The starting design was an antibody Fv modelled against an ArsR family transcriptional regulator, with VH supplying most of the side-chain contacts and VL holding a target loop through its backbone.

Target sequence: MNFKELTRNDMRLAMLRSIQDDGYALNESVLQSVLKLYGHNVSRDQVRTQIRWLEEQGLVSVEDVSGILVAKLTGRGVDVANGSAVVDGVKRPRPRG

Starting design: VH: QVQLVQSGAEVKKPGASVKVSCKAFGYTFTLYFIHWVRQAPGQGLEWVGWIDPVDGDTRYAQKFQGRVTMTRDTSISTAYMELSRLRSDDTAVYYCARFDLINQMYGFDYWGQGTMVTVSS VL: DIQMTQSPSSVSASVGDRVTIACQASQSIKNSLNWYQQRPGKAPQLLIYKATNLYSGVPSRFSGSGSGTDFTLTINSLQPEDFATYYCQQTRGSSTTFGGGTKLEIK

Computed backbone of the complex, before any changes:
């Protein structure tokens, strides 16, 4: 696994955990801002692409609200964010405690 | 205490441009998208587009694509809508409105007072 | 674009009456529908969001129902301040659109 893949996998976990911590739903604009705080300087289009990838894996559901994507965490998404499930392409979280 | 205050009425000739401002008070400007909605005299509401104040990203209704430009200045919590190549059927009240994506309401909870733009020869 | 058809275009009613206003979407919008009230010379005000949720400060005589393509705004026991124009709005998809409006007039 190359560095770009590790960085992308870390970013996807950060997205899931941020959605979880902020009421189980976040829009693409807030996700972009949060990812910048985690050191991931990504464009809006890159954020939208990752939201759609997470949707394809069943980790979020996506609502398009007047052209703005809102990602909502699914039960499986919660399990992946907590480390109770593993999905290829998402970094495994460290144990909480 | 949330309030959106718009610039004053404008009278323009066909072919000119107009720039309407919308200054936000009482909330963190960058947390909410600003939409622009217009209303011709005696007519219904028509969506013009939105701007994300965080990075200036925009979406315009296809009818206005190529004629409208939305910008913002976060240092003064102000959004702008500029409409170019004005026609008489652009005569309308132009509203800015705050769109709530944060509390998952997905609606316009606060509106500006409106700016009348009259286009006449 | 998703078209919103609102009916009737106008309605006459008396204080105390119960009024219903219908809004129909050209395709399913699930619950992505809002209702606004506009008094003459004023900006619109949010009444109902996500089809059924009453916005803060809106009197309980207002209610919304429906999902998918067919939606209804109901006003129970009309008050003098309710004589206004009402608009539905869909927020699903890449753009947003409004219904044509329903003018509620005093009989």
């Amino acid at each position: 696994m190359n560095f770009k893949e590790l960085t992308r996998n870390d970013m996807r976990l950060a997205m899931l955990r941020s959605i979880q911590d902020d009421g189980y739903a976040l829009n693409e604009s807030v996700l972009q801002s949060v990812l910048k705080l985690y050191g991931h300087n990504v464009s809006r289009d890159q954020v939208r692409t990752q939201i759609r990838w997470l949707e394809e894996q069943g980790l979020v559901s996506v609502e398009d609200v007047s052209g703005i994507l809102v990602a909502k965490l699914t039960g499986r998404g919660v399990d992946v964010a907590n480390g109770s499930a593993v999905v290829d392409g998402v970094k495994r979280p460290r144990p909480r405690g | 205490q949330v309030q959106l205050v718009q610039s004053g009425a404008e009278v323009k000739k066909p072919g000119a441009s107009v720039k309407v401002s919308c200054k936000a008070f009482g909330y963190t400007f960058t947390l909410y998208f600003i939409h622009w909605v217009r209303q011709a005299p005696g007519q219904g509401l028509e969506w013009v587009g939105w701007i994300d104040p965080v990075d200036g990203d925009t979406r315009y209704a296809q009818k206005f694509q190529g004629r409208v430009t939305m910008t913002r200045d976060t240092s003064i919590s102000t959004a702008y809508m500029e409409l170019s190549r004005l026609r008489s059927d652009d005569t309308a009240v132009y509203y800015c409105a705050r769109f709530d994506l944060i509390n998952q309401m997905y609606g316009f909870d606060y509106w500006g007072q409106g700016t009348m733009v009259t286009v006449s020869s | 674009d998703i078209q919103m058809t609102q009916s009737p275009s106008s309605v006459s009613a008396s204080v105390g009456d119960r009024v219903t206003i219908a809004c129909q979407a050209s395709q399913s919008i699930k619950n992505s529908l809002n209702w606004y009230q506009q008094r003459p010379g004023k900006a619109p005000q949010l009444l109902i969001y996500k089809a059924t949720n009453l916005y803060s400060g809106v009197p309980s005589r207002f209610s919304g129902s429906g999902s998918g393509t067919d939606f209804t705004l109901t006003i129970n026991s009309l008050q003098p301040e309710d004589f206004a124009t009402y608009y539905c709005q869909q927020t699903r998809g890449s753009s947003t659109t409004f219904g044509g409006g329903t003018k509620l007039e005093i009989k």

All structures and changes in binding were computed, and none was confirmed by measurement. Residues are numbered sequentially along each chain, without an antibody numbering scheme.

In CDR-H2, VH D52, D55 and D57 formed salt bridges with target R44. VH F33, W50, F99, L101 and Y106 covered a hydrophobic patch around target V65 and I68. Beside it, VL T91 and G93 made backbone hydrogen bonds to the target loop containing S66 and G67. Each mutant was compared with its parent, the best design up to that point.

With G to N at position 93 and T to Q at position 96 of VL, the binder was predicted to match the parent. VL position 93 lost its backbone hydrogen bonds to target S66 and G67, while VL Q96 gained a hydrogen bond to S66. The two changes may have offset each other.

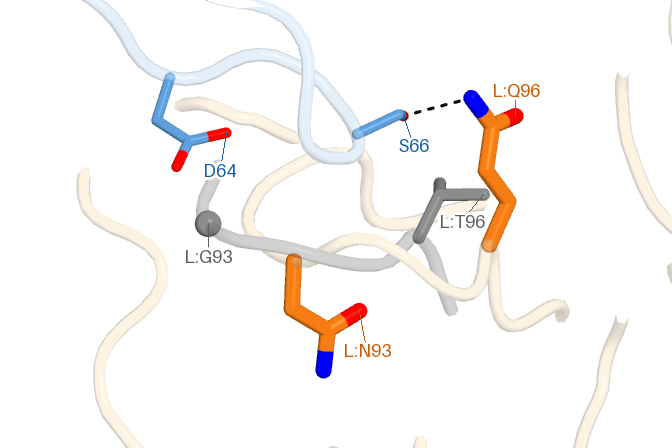
VL G to N at position 93 and T to Q at position 96 are shown near target D64 and S66, with old side chains gray, new ones orange and target residues blue. The close-ups each come from a single predicted structure, whose polar contacts are dashed; the text follows the consensus of the predictions, so the two can differ.

Changing T to F at position 91 of VL would probably leave binding unaffected. The backbone hydrogen bond to target S66 persisted, and the added ring lay against target V65 without evident benefit.

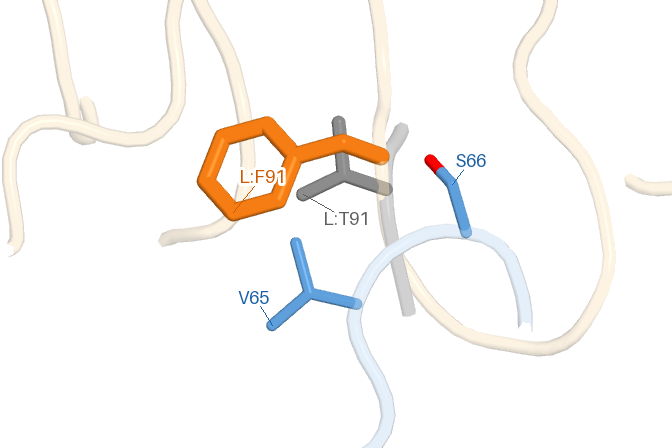
VL T to F at position 91 is shown with target V65 and S66.

With W to Y at position 50 of VH, predicted binding held steady. The smaller ring still rested on target I68 but lost the hydrogen bond to the target S66 backbone, suggesting that this bond was dispensable.

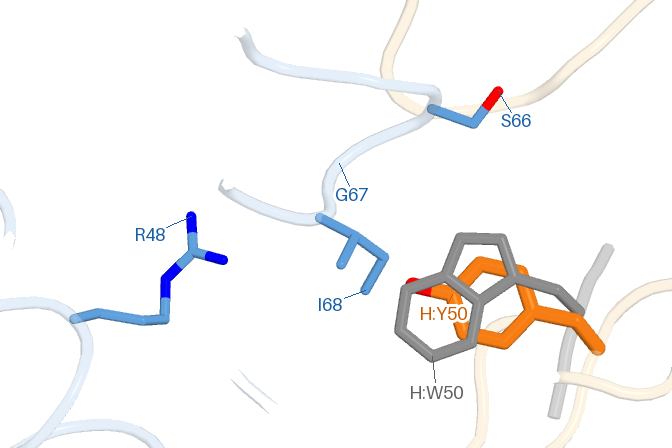
VH W to Y at position 50 is shown with target R48, S66, G67 and I68.

Introducing R to H at position 92 of VL increased the predicted affinity, and this mutant became the parent. Both residues only grazed target D64 from CDR-L3, so the contacts did not explain the gain.

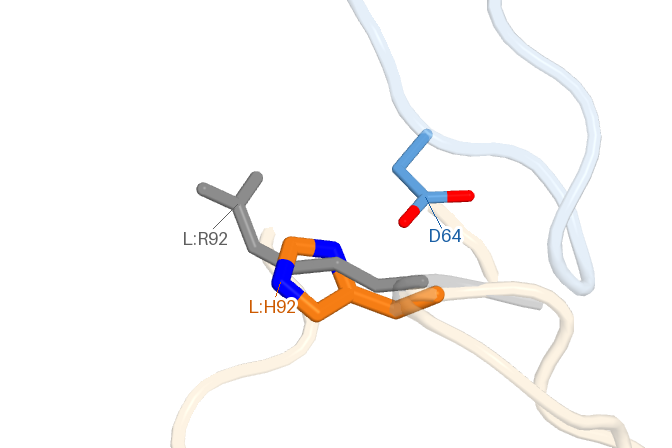
VL R to H at position 92 is shown beside target D64.

With W to L at position 50 of VH, the modelled binder appeared to equal the parent. Leucine kept the contact with target I68, although the bond to target S66 and the packing of VH R59 against target G67 were lost. As with tyrosine, covering I68 seemed sufficient.

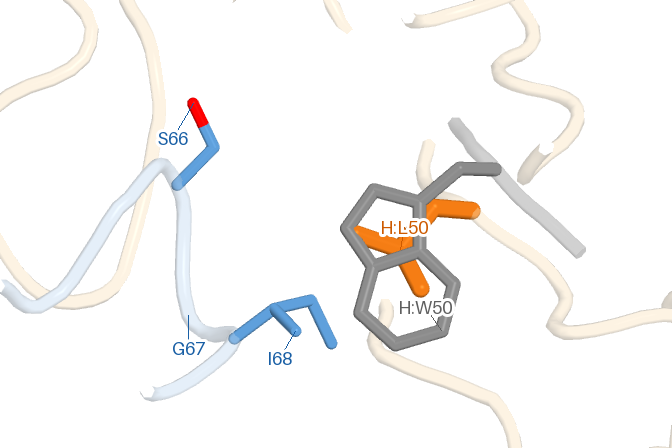
VH W to L at position 50 is shown with target S66, G67 and I68.

Mutating D to W at position 52 and D to E at position 55 of VH would probably compromise binding. Both salt bridges to target R44 disappeared. VH W52 lay against target S29 where the aspartate had hydrogen-bonded, and VH E55 paired with target K36. Poorer charge pairing around R44 was a plausible cause, though neither mutation was tested alone.

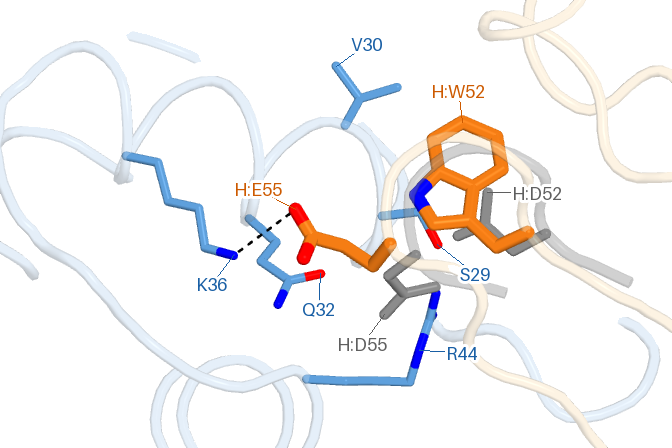
VH D to W at position 52 and D to E at position 55 are shown with target S29, K36 and R44.

With R to N at position 59 of VH, computed binding stayed about level. The arginine had touched target G67 and sat near the like charge of target R48. Asparagine instead hydrogen-bonded to the target S66 backbone, but removing the apparent repulsion brought no net gain.

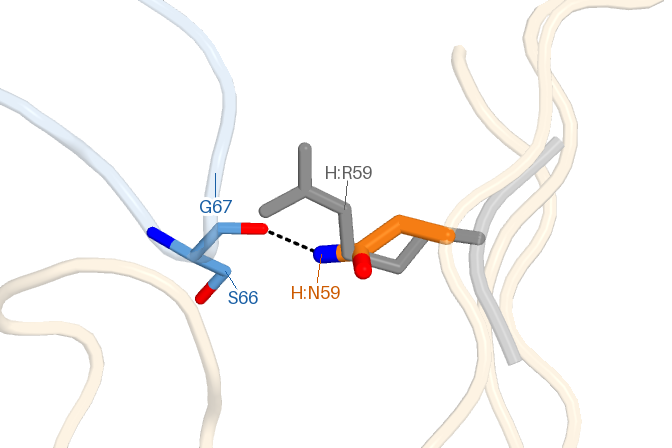
VH R to N at position 59 is shown with target S66 and G67.

Introducing S to T at position 94 and S to G at position 95 of VL decreased the predicted affinity. Both positions made only marginal contact with target S66 and G67 before and after, leaving the loss unexplained. Altered shape or flexibility of CDR-L3 was one possibility.

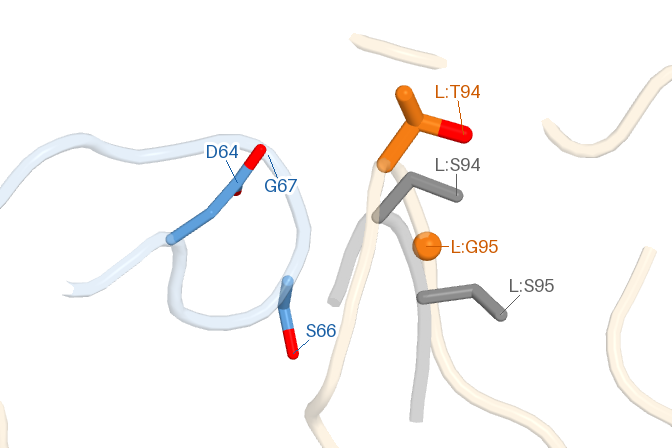
VL S to T at position 94 and S to G at position 95 are shown with target D64, S66 and G67.

With V to Y at position 54 of VH, the binder was expected to perform like the parent. Valine had scarcely reached target S29 and S33, whereas tyrosine packed against target Q32 and S33. Extra bulk on this polar helix surface apparently added little.

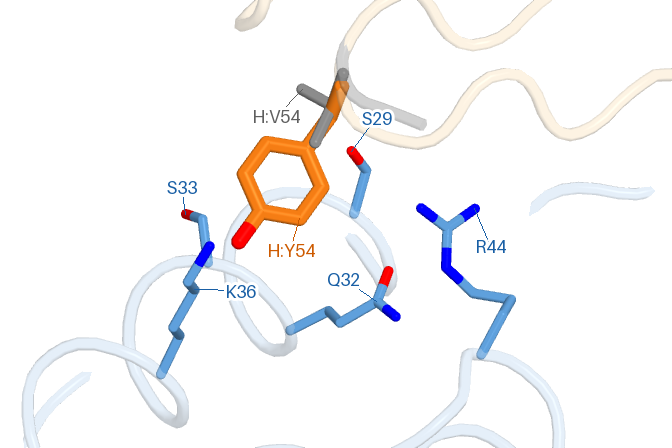
VH V to Y at position 54 is shown with target S29, Q32 and S33.

A change of F to W at position 99 of VH would probably impair binding. This CDR-H3 residue extended its packing from target V65 to S66 and I68. Elsewhere, VH Q104 gained contacts with target A25 and K72, but VL K50 approached the like charge of K72. VH D57 also lost its salt bridge to target R44, and VL G93 its bond to target D64. The larger ring may have shifted the interface.

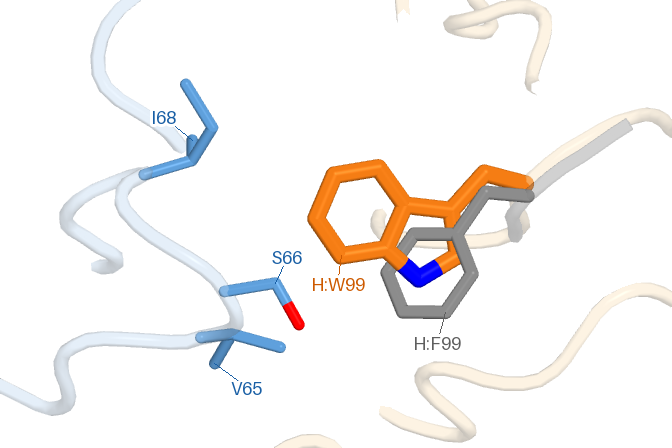
VH F to W at position 99 is shown with target V65, S66 and I68.

With F to Y at position 99 of VH, predicted binding weakened. Tyrosine kept the contact with target V65, added packing against target S66 and I68, and hydrogen-bonded to S66. Like tryptophan, it touched more and fared worse, which suggested limited room.

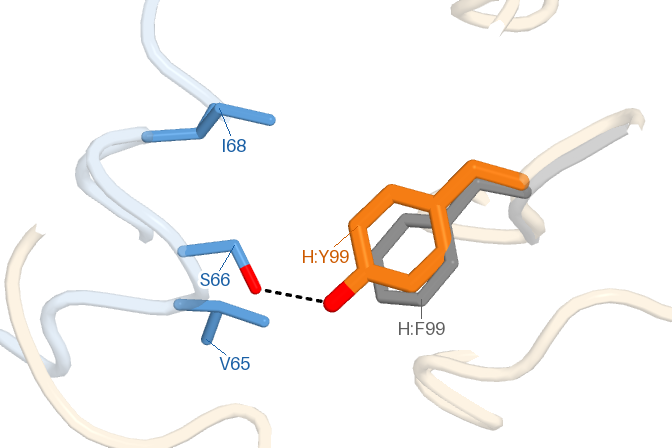
VH F to Y at position 99 is shown with target V65, S66 and I68.

Introducing G to Y at position 93 and S to N at position 95 of VL lowered the computed affinity. VL position 93 lost its backbone bonds to target D64, S66 and G67, VL N95 made no stable contact, and VH R59 no longer packed against G67. The earlier asparagine at position 93 had also lost the backbone bonds, but alongside a new bond from VL Q96. An uncompensated loss may have mattered here, although the two mutations were not separated.

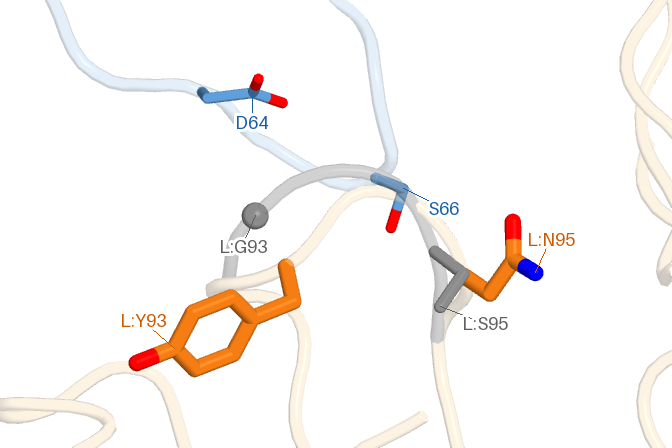
VL G to Y at position 93 and S to N at position 95 are shown with target D64 and S66.

With F to Y at position 33 and V to N at position 54 of VH, the binder was predicted to outbind the parent, and both mutations were carried forward. VH Y33 preserved the ring's packing against target S29 and I68 and added a hydrogen bond to target R44. VH N54 hydrogen-bonded to target S29 and S33, which valine had only brushed. VH F99 also gained contact with I68, and VH R59 no longer sat close to target R48. Better polar pairing probably helped, but neither mutation could be credited alone.

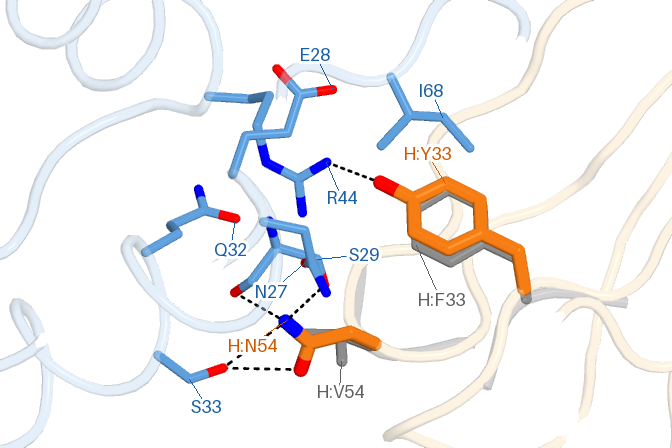
VH F to Y at position 33 and V to N at position 54 are shown with target S29, S33, R44 and I68.

Changing N to D at position 31 of VL would probably make little difference to binding. The asparagine had no stable target contact, and the aspartate lay near the like charge of target E63, apparently too peripheral to matter.

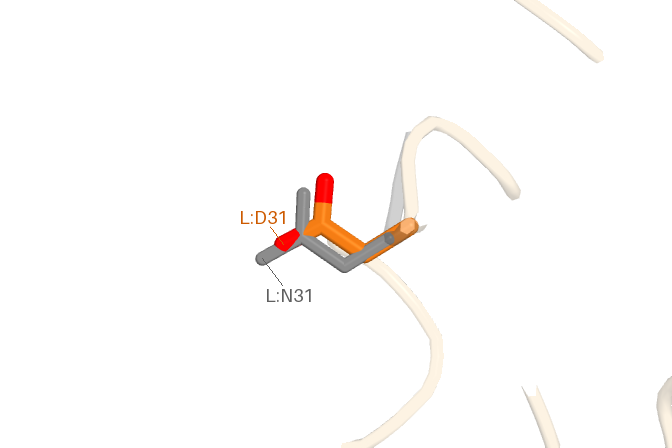
VL N to D at position 31 is shown, with no target residue near enough to draw.

With Y to R at position 33 of VH and H to Y at position 92 of VL, predicted binding weakened sharply. The complex could not be modelled reliably, so the new contacts were unknown. Replacing the ring on target I68 with a positive charge near target R44 could have been disruptive, but a VL contribution could not be excluded.

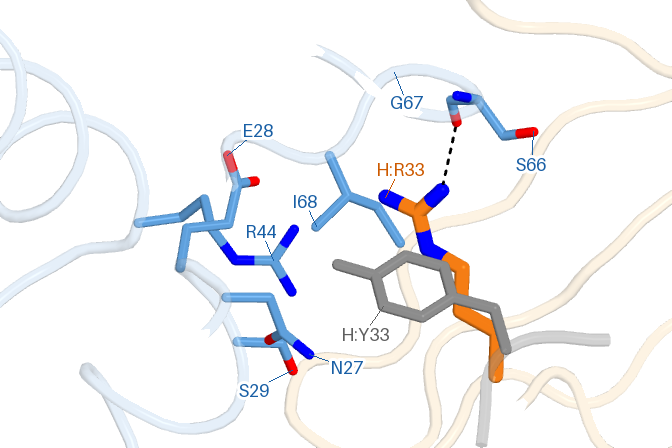
VH Y to R at position 33 is shown with target S29, R44 and I68.

Introducing F to L at position 99 of VH increased the predicted affinity, and the mutation was retained. Phenylalanine had packed against target V65 and I68, whereas leucine touched them only lightly. Meanwhile, VH L101 gained packing against target V70, and VL T96 against target S66. Given the losses with larger rings, the smaller residue may have let its neighbours settle closer.

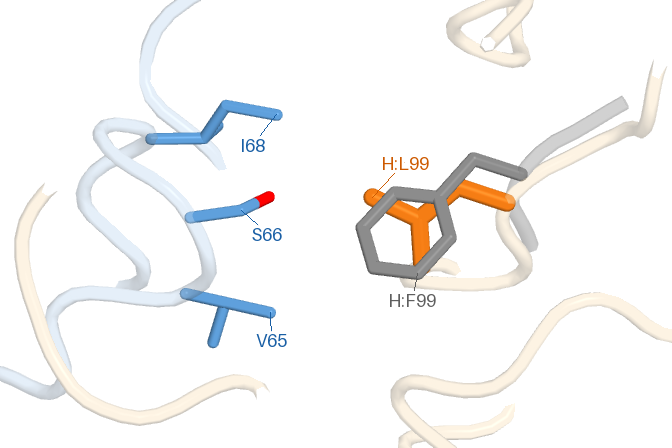
VH F to L at position 99 is shown with target V65, S66 and I68.

The best design combined VH Y33, N54 and L99 with VL H92. It was predicted to bind far better than the starting design, and its interface was modelled with moderate confidence.

Final design: VH: QVQLVQSGAEVKKPGASVKVSCKAFGYTFTLYYIHWVRQAPGQGLEWVGWIDPNDGDTRYAQKFQGRVTMTRDTSISTAYMELSRLRSDDTAVYYCARLDLINQMYGFDYWGQGTMVTVSS VL: DIQMTQSPSSVSASVGDRVTIACQASQSIKNSLNWYQQRPGKAPQLLIYKATNLYSGVPSRFSGSGSGTDFTLTINSLQPEDFATYYCQQTHGSSTTFGGGTKLEIK

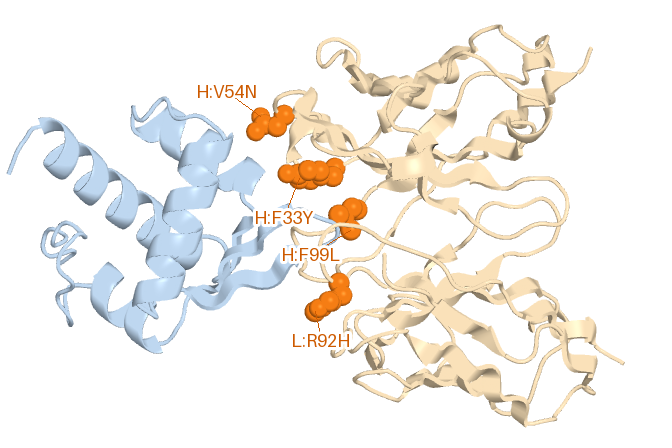
The final complex is shown with the target pale blue, the binder pale orange and side chains that differ from the start as orange spheres.

Overall, the predictions favored polar partners for target S29, S33 and R44: aspartates at VH 52 and 55, with tyrosine at VH 33 and asparagine at VH 54. Over target V65, I68 and V70, they favored hydrophobic cover from VH L101 and Y106, with leucine rather than an aromatic ring at VH 99, while VH 50 accepted tryptophan, tyrosine or leucine. At target D64, S66 and G67, the favored CDR-L3 made backbone hydrogen bonds through VL 91 and G93, kept serines at VL 94 and 95, and carried histidine at VL 92 for reasons that remained unclear. The predictions argued against larger rings at VH 99 and, on the evidence of paired mutations only, against removing the salt bridges to target R44, placing arginine at VH 33, or remodelling VL 93 to 95 without a compensating contact.